Designing a minibinder for an expansin-like CBD domain

The binder covers a target surface made mostly of loops, with a few strand residues among them. Leucines, prolines and alanines there offer nonpolar packing, while threonine side chains and exposed backbone offer hydrogen bonds. The target is an expansin-like CBD domain-containing protein from Actinomycetes, possibly just one domain of it.

Target sequence: MRYTMNGIPGLNRLTVISNSRWPVKQVSIKGTNTGWLPMLRDVGMTFTTAALLEGQALSIKVVDTHDRTVTSNDVFPANWSFGQTATAPGF

The starting binder is helical and 93 residues long: HRRRMRLLDRLFKLLLSVNSEINKPNPASIKKVEDAVKKMDDDERAEYVIIFAKKFLRELEMLKDSNDDEEYNRKIDEAAEKVRRGLEEVERA

Every structure and outcome described here is computed, and none is measured. Each candidate is built from and compared with the template, meaning the best design so far. All replacements are in the binder.

What does N to G at position 23, in helix 1, do? The candidate is predicted to bind much worse. Binder N23 packs against target A51, whereas glycine only grazes target N33 and T34. Losing that packing, and perhaps some helix stability, may explain the drop. The template stays.

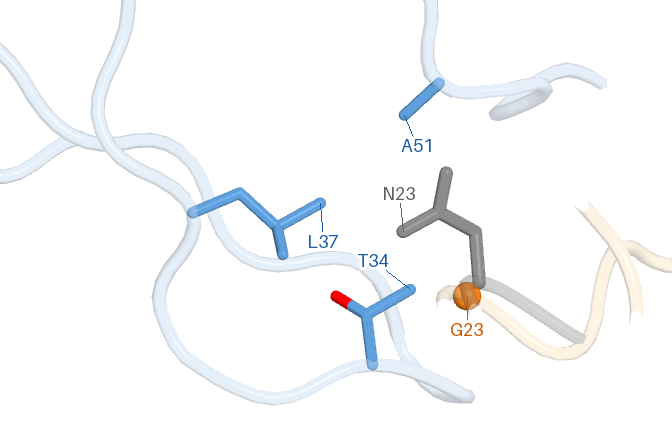
N to G at position 23 near target T34, L37 and A51, with the old side chain gray, the new one orange and target residues blue. In every panel, a dashed line is a polar contact in that particular model; the description keeps to bonds found in a majority of the models.

How about N to F at position 23? This one is predicted to bind better and becomes the template. The ring keeps the contact with target A51 and also reaches L37. Although two packing contacts disappear elsewhere, covering this nonpolar patch probably pays.

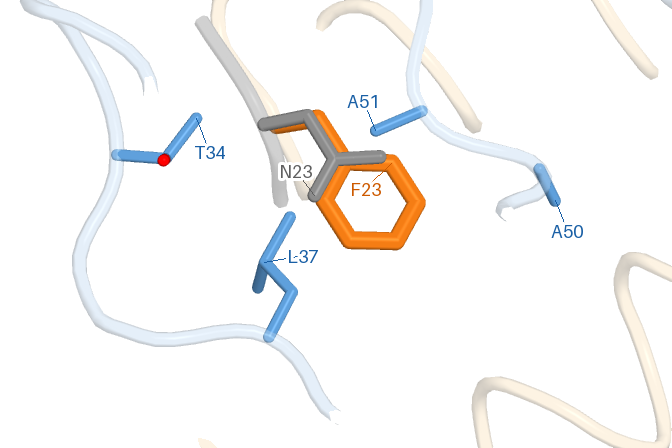
N to F at position 23, with target T34, L37, A50 and A51.

What follows from N to D at position 26, K to P at position 55 and R to K at position 58? A much weaker binder is expected, so none is kept. In the binder's loop, D26 loses the hydrogen bonds to target N33 and the G55 backbone. In helix 3, position 55 loses target T48, while K58 still meets target L40. Proline may distort the helix, but the effects cannot be separated.

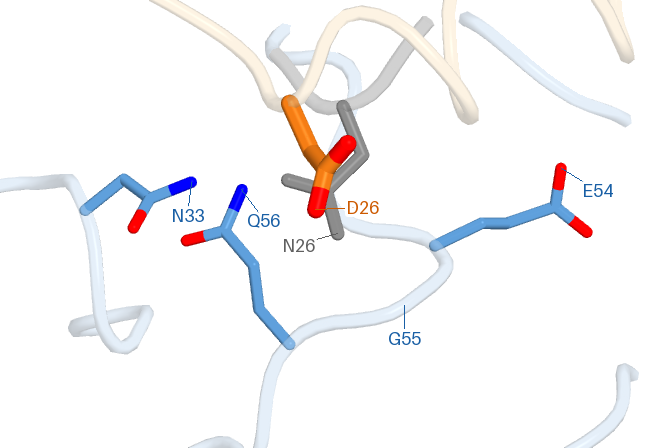
N to D at position 26, with target N33, E54, G55 and Q56.

Consider N to S at position 19, E to W at position 59 and L to M at position 63: how do they fare? They are predicted to bind much worse and are dropped. Binder S19 loses asparagine's hydrogen bond to the target A50 backbone. W59 spreads over target L37, L40 and T49 through A51, and M63 adds target P38. Meanwhile the binder loses its hold on target A51 through F23, and its hydrogen bonds to target N33. The bulky tryptophan may be displacing neighbors.

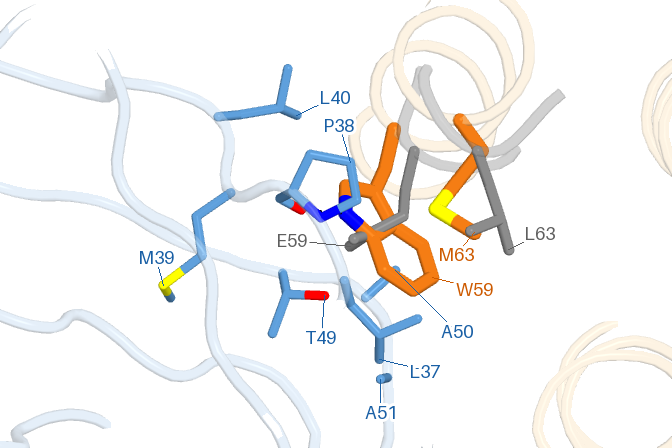
E to W at position 59 and L to M at position 63, with target L37 through L40 and T49 through A51.

What happens with F to I at position 23, V to M at position 33 and K to H at position 55? The candidate is expected to be a far weaker binder, and the template stands. The old binder side chains touch target L37 and A51, P9 and L52, and T48, respectively. No reliable arrangement of the new complex emerges, so contacts cannot identify the cause.

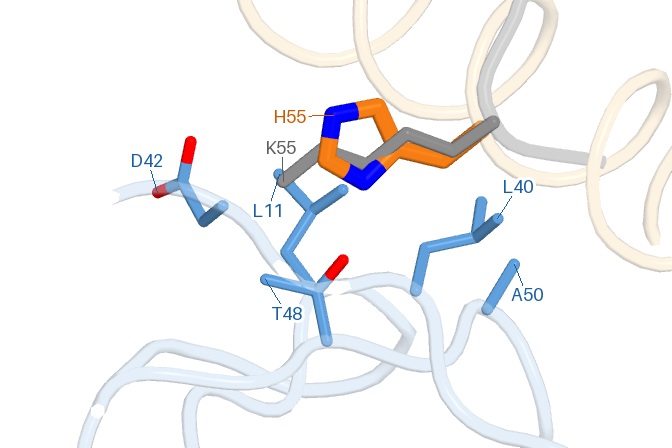
K to H at position 55, with target L11, L40, D42, T48 and A50.

And V to A at position 33, in helix 2? It is expected to be a stronger binder and is carried forward. Valine packs against target P9 and L52, which alanine hardly reaches. However, binder S29 now meets target L52, F52 meets target G10, and K55 meets target L11. The smaller side chain may let its neighbors settle closer.

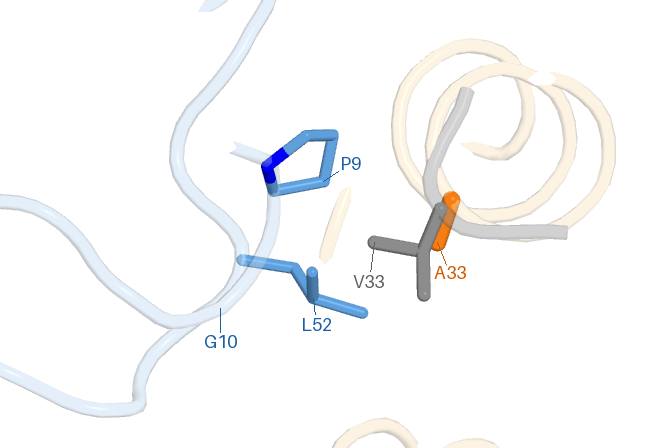
V to A at position 33, with target P9, G10 and L52.

What comes of F to W at position 52, in helix 3? Predicted binding is about the same, and phenylalanine stays. Tryptophan keeps the packing on target G10 and A50, hydrogen bonds to their backbones, and adds target L11 and L52. Binder K55 loses target L11, but the contacts do not clearly explain the lack of gain.

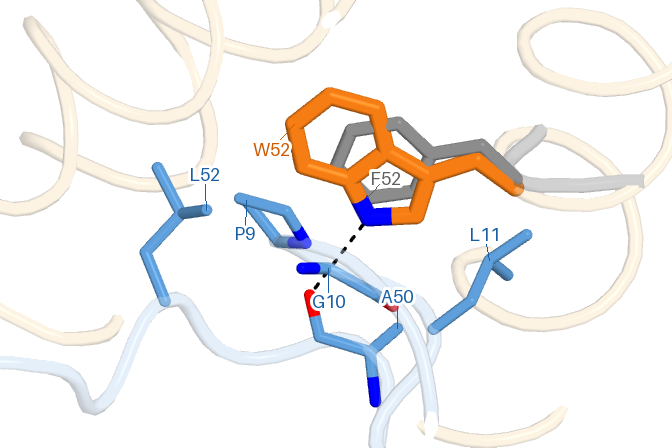
F to W at position 52, with target P9, G10, L11, A50 and L52.

What is the effect of S to G at position 29, in helix 2? The candidate is predicted to bind about as well and is not adopted. Serine's packing on target L52 and E54 mostly vanishes, while binder A36 gains target P9. The serine seems dispensable here.

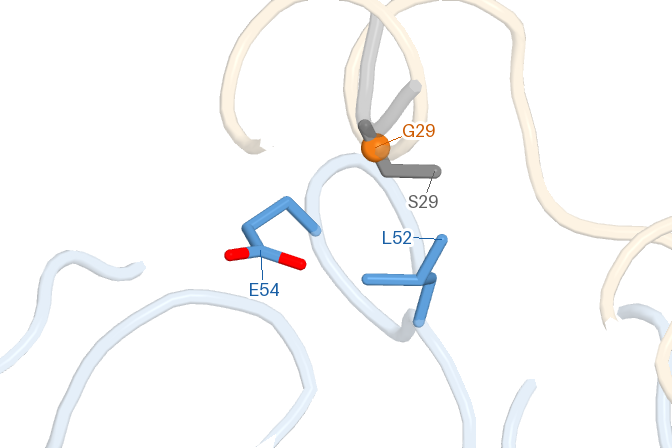
S to G at position 29, with target L52 and E54.

How do Y to A at position 48, I to R at position 51 and F to V at position 56 work together in helix 3? They are predicted to bind worse, leaving the template unchanged. Binder Y48 packs on target I8 and L11 and hydrogen bonds to the P9 backbone; alanine only brushes L11. R51 trades packing on target L11 for a positive charge near target R13, while V56 retains target A50. Lost packing and repulsion may both contribute.

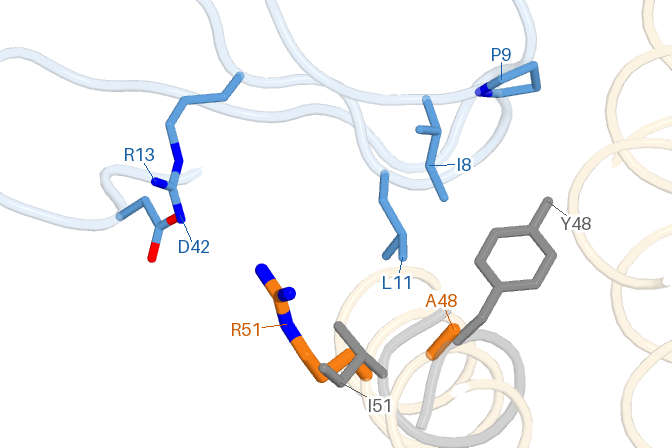
Y to A at position 48 and I to R at position 51, with target I8, P9, L11, R13 and D42.

What about I to E at position 51? Expected binding hardly changes, so isoleucine remains. Glutamate also packs against target L11, presumably through its carbon stem, and gains no salt bridge to target R13.

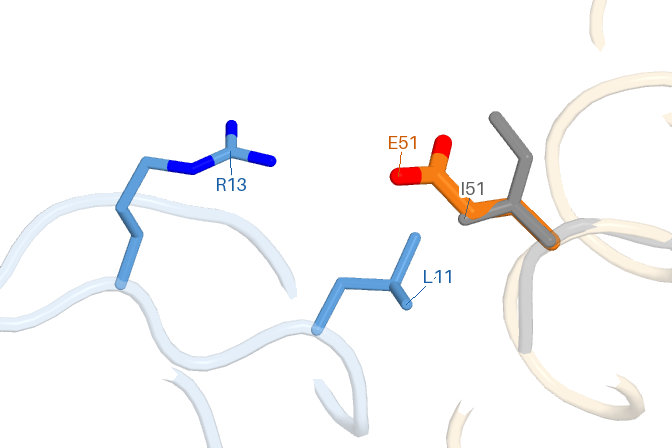
I to E at position 51, with target L11 and R13.

Where does K to L at position 55 lead? Binding is predicted to be similar, and lysine is retained. Leucine keeps the contact with target L11 but gives up the salt bridge to target D42, suggesting that this charge pair is not essential.

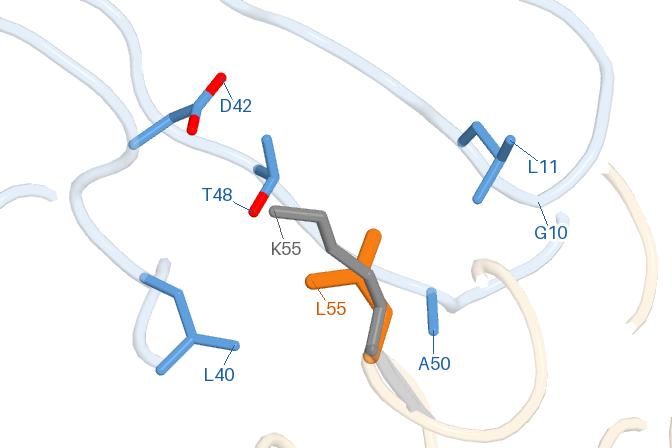
K to L at position 55, with target G10, L11, L40, D42, T48 and A50.

What results from S to G at position 29, K to Y at position 32 and Y to L at position 48? The combination is predicted to bind far worse and is set aside. Binder G29 again loosens from target L52 and E54, and Y32 adds target P9 to its E54 contact. L48 still packs on target I8 and L11 but cannot hydrogen bond to the P9 backbone. Since the glycine alone is tolerated, suspicion falls on the other two replacements or on the combination.

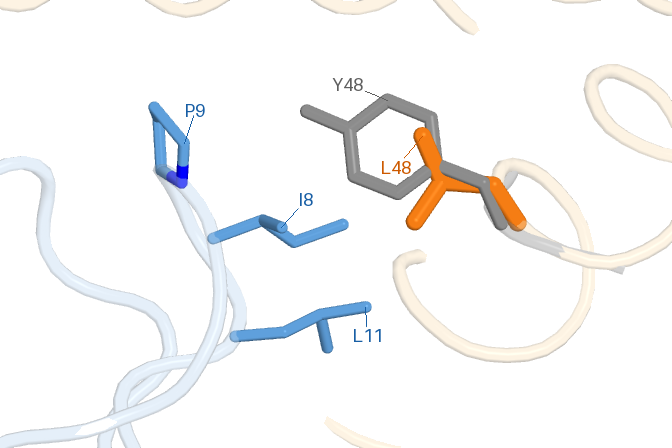
Y to L at position 48, with target I8, P9 and L11.

How does E to R at position 59, in helix 3, turn out? A far weaker binder is expected, and glutamate stays. Glutamate hydrogen bonds to target T49 and the A50 backbone. Arginine instead bonds to the backbones of target P38 and T49, and binder N19, N26 and M62 each lose a contact. Its length or positive charge may fit this site poorly.

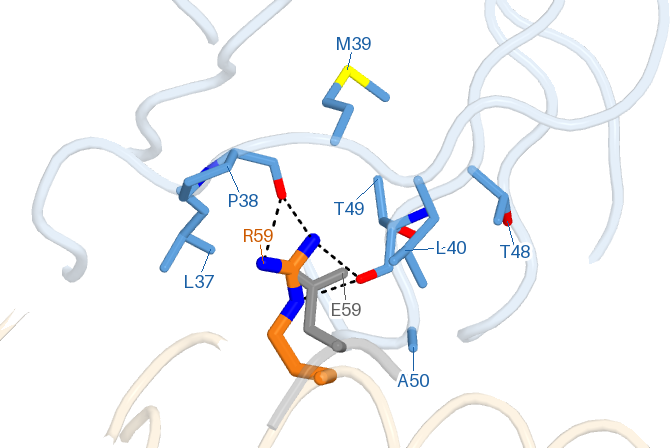
E to R at position 59, with target L37 through L40 and T48 through A50.

What does Y to D at position 48 bring? It is predicted to bind much worse and is discarded. Aspartate touches target L11 but loses I8 and the hydrogen bond to the P9 backbone. Binder I51 and K55 also lose target L11. A short, charged side chain probably suits this nonpolar loop badly.

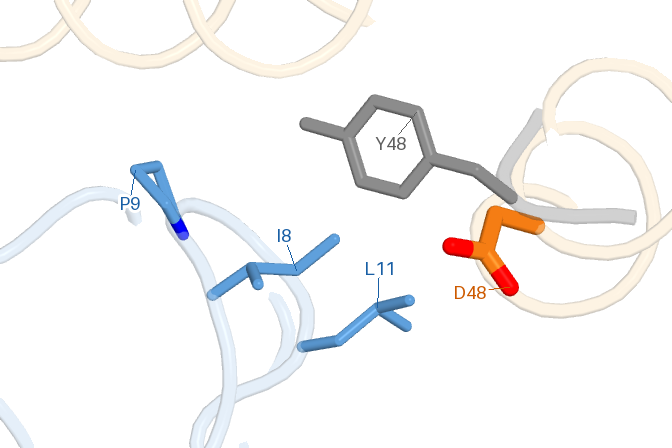
Y to D at position 48, with target I8, P9 and L11.

What happens with P to A at position 25, N to T at position 26 and E to Q at position 59? The candidate is predicted to bind better, and all three enter the template. Binder A25 keeps target L52. T26 exchanges the old hydrogen bonds for one to the target E54 backbone and packs on target G55. Q59 keeps glutamate's bonds and adds one to the target P38 backbone, plausibly because an amide can donate as well as accept. No replacement can be credited alone.

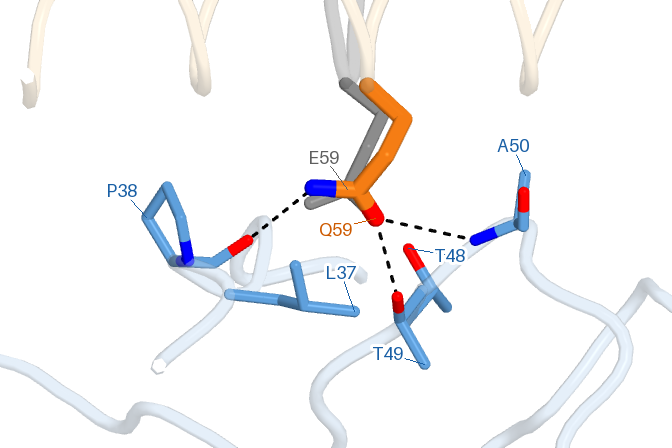
E to Q at position 59, with target L37, P38, T48, T49 and A50.

How does A to K at position 28, in helix 2, fare? Predicted binding is essentially level, so alanine stays. Alanine has no lasting target contact, and lysine merely skims target G55, A78 and N79.

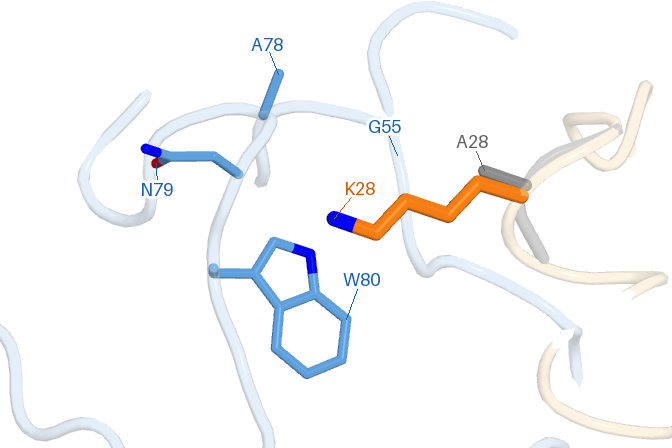
A to K at position 28, with target G55, A78, N79 and W80.

And Y to L at position 72, in helix 4? It is expected to bind much as before and is not kept. Neither side chain holds a contact with the target, which likely explains the result.

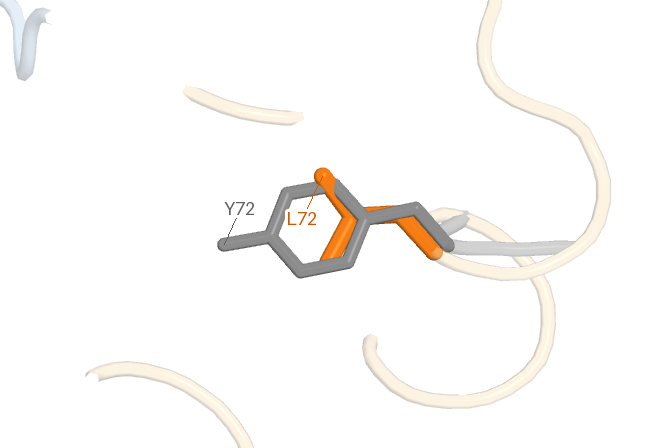
Y to L at position 72, with no target residue close enough to draw.

The best design overall carries F23, A25, T26, A33 and Q59. It is predicted to bind much better than the start, with a confidently modelled interface.

Final sequence: HRRRMRLLDRLFKLLLSVNSEIFKATPASIKKAEDAVKKMDDDERAEYVIIFAKKFLRQLEMLKDSNDDEEYNRKIDEAAEKVRRGLEEVERA

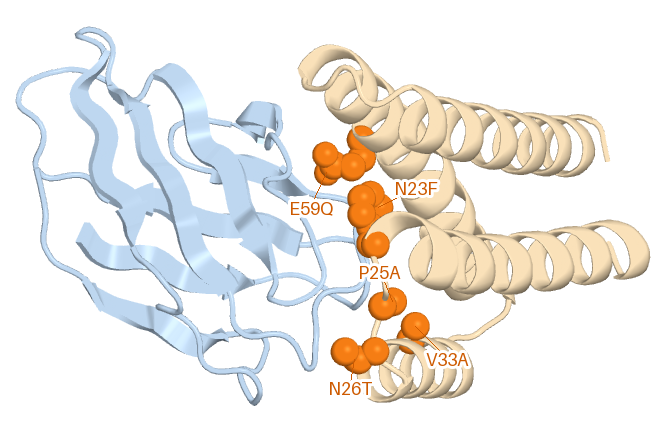
The final complex, with the target pale blue, the binder pale orange and side chains that differ from the start as orange spheres.

For this target, the predictions favor an aromatic ring at binder position 23 over target L37 and A51, and tyrosine at 48 to cover target I8 and L11 while bonding to the P9 backbone. They favor a small side chain at 33 and accept either phenylalanine or tryptophan at 52. At 59, they favor a medium-length polar residue that bonds to target T49 and nearby backbone, with glutamine supported only alongside A25 and T26. Binder N19 on target L52, and R58 and M62 around target L40, complete the interface, though none is tested alone. Positions 28, 29, 51, 55 and 72 tolerate the single replacements tried.

The predictions argue against glycine at 23, aspartate at 48 and arginine at 59. Less certainly, because they appear only in combinations, they also disfavor other losses of the tyrosine at 48, tryptophan at 59, proline within helix 3 and a positive charge beside target R13.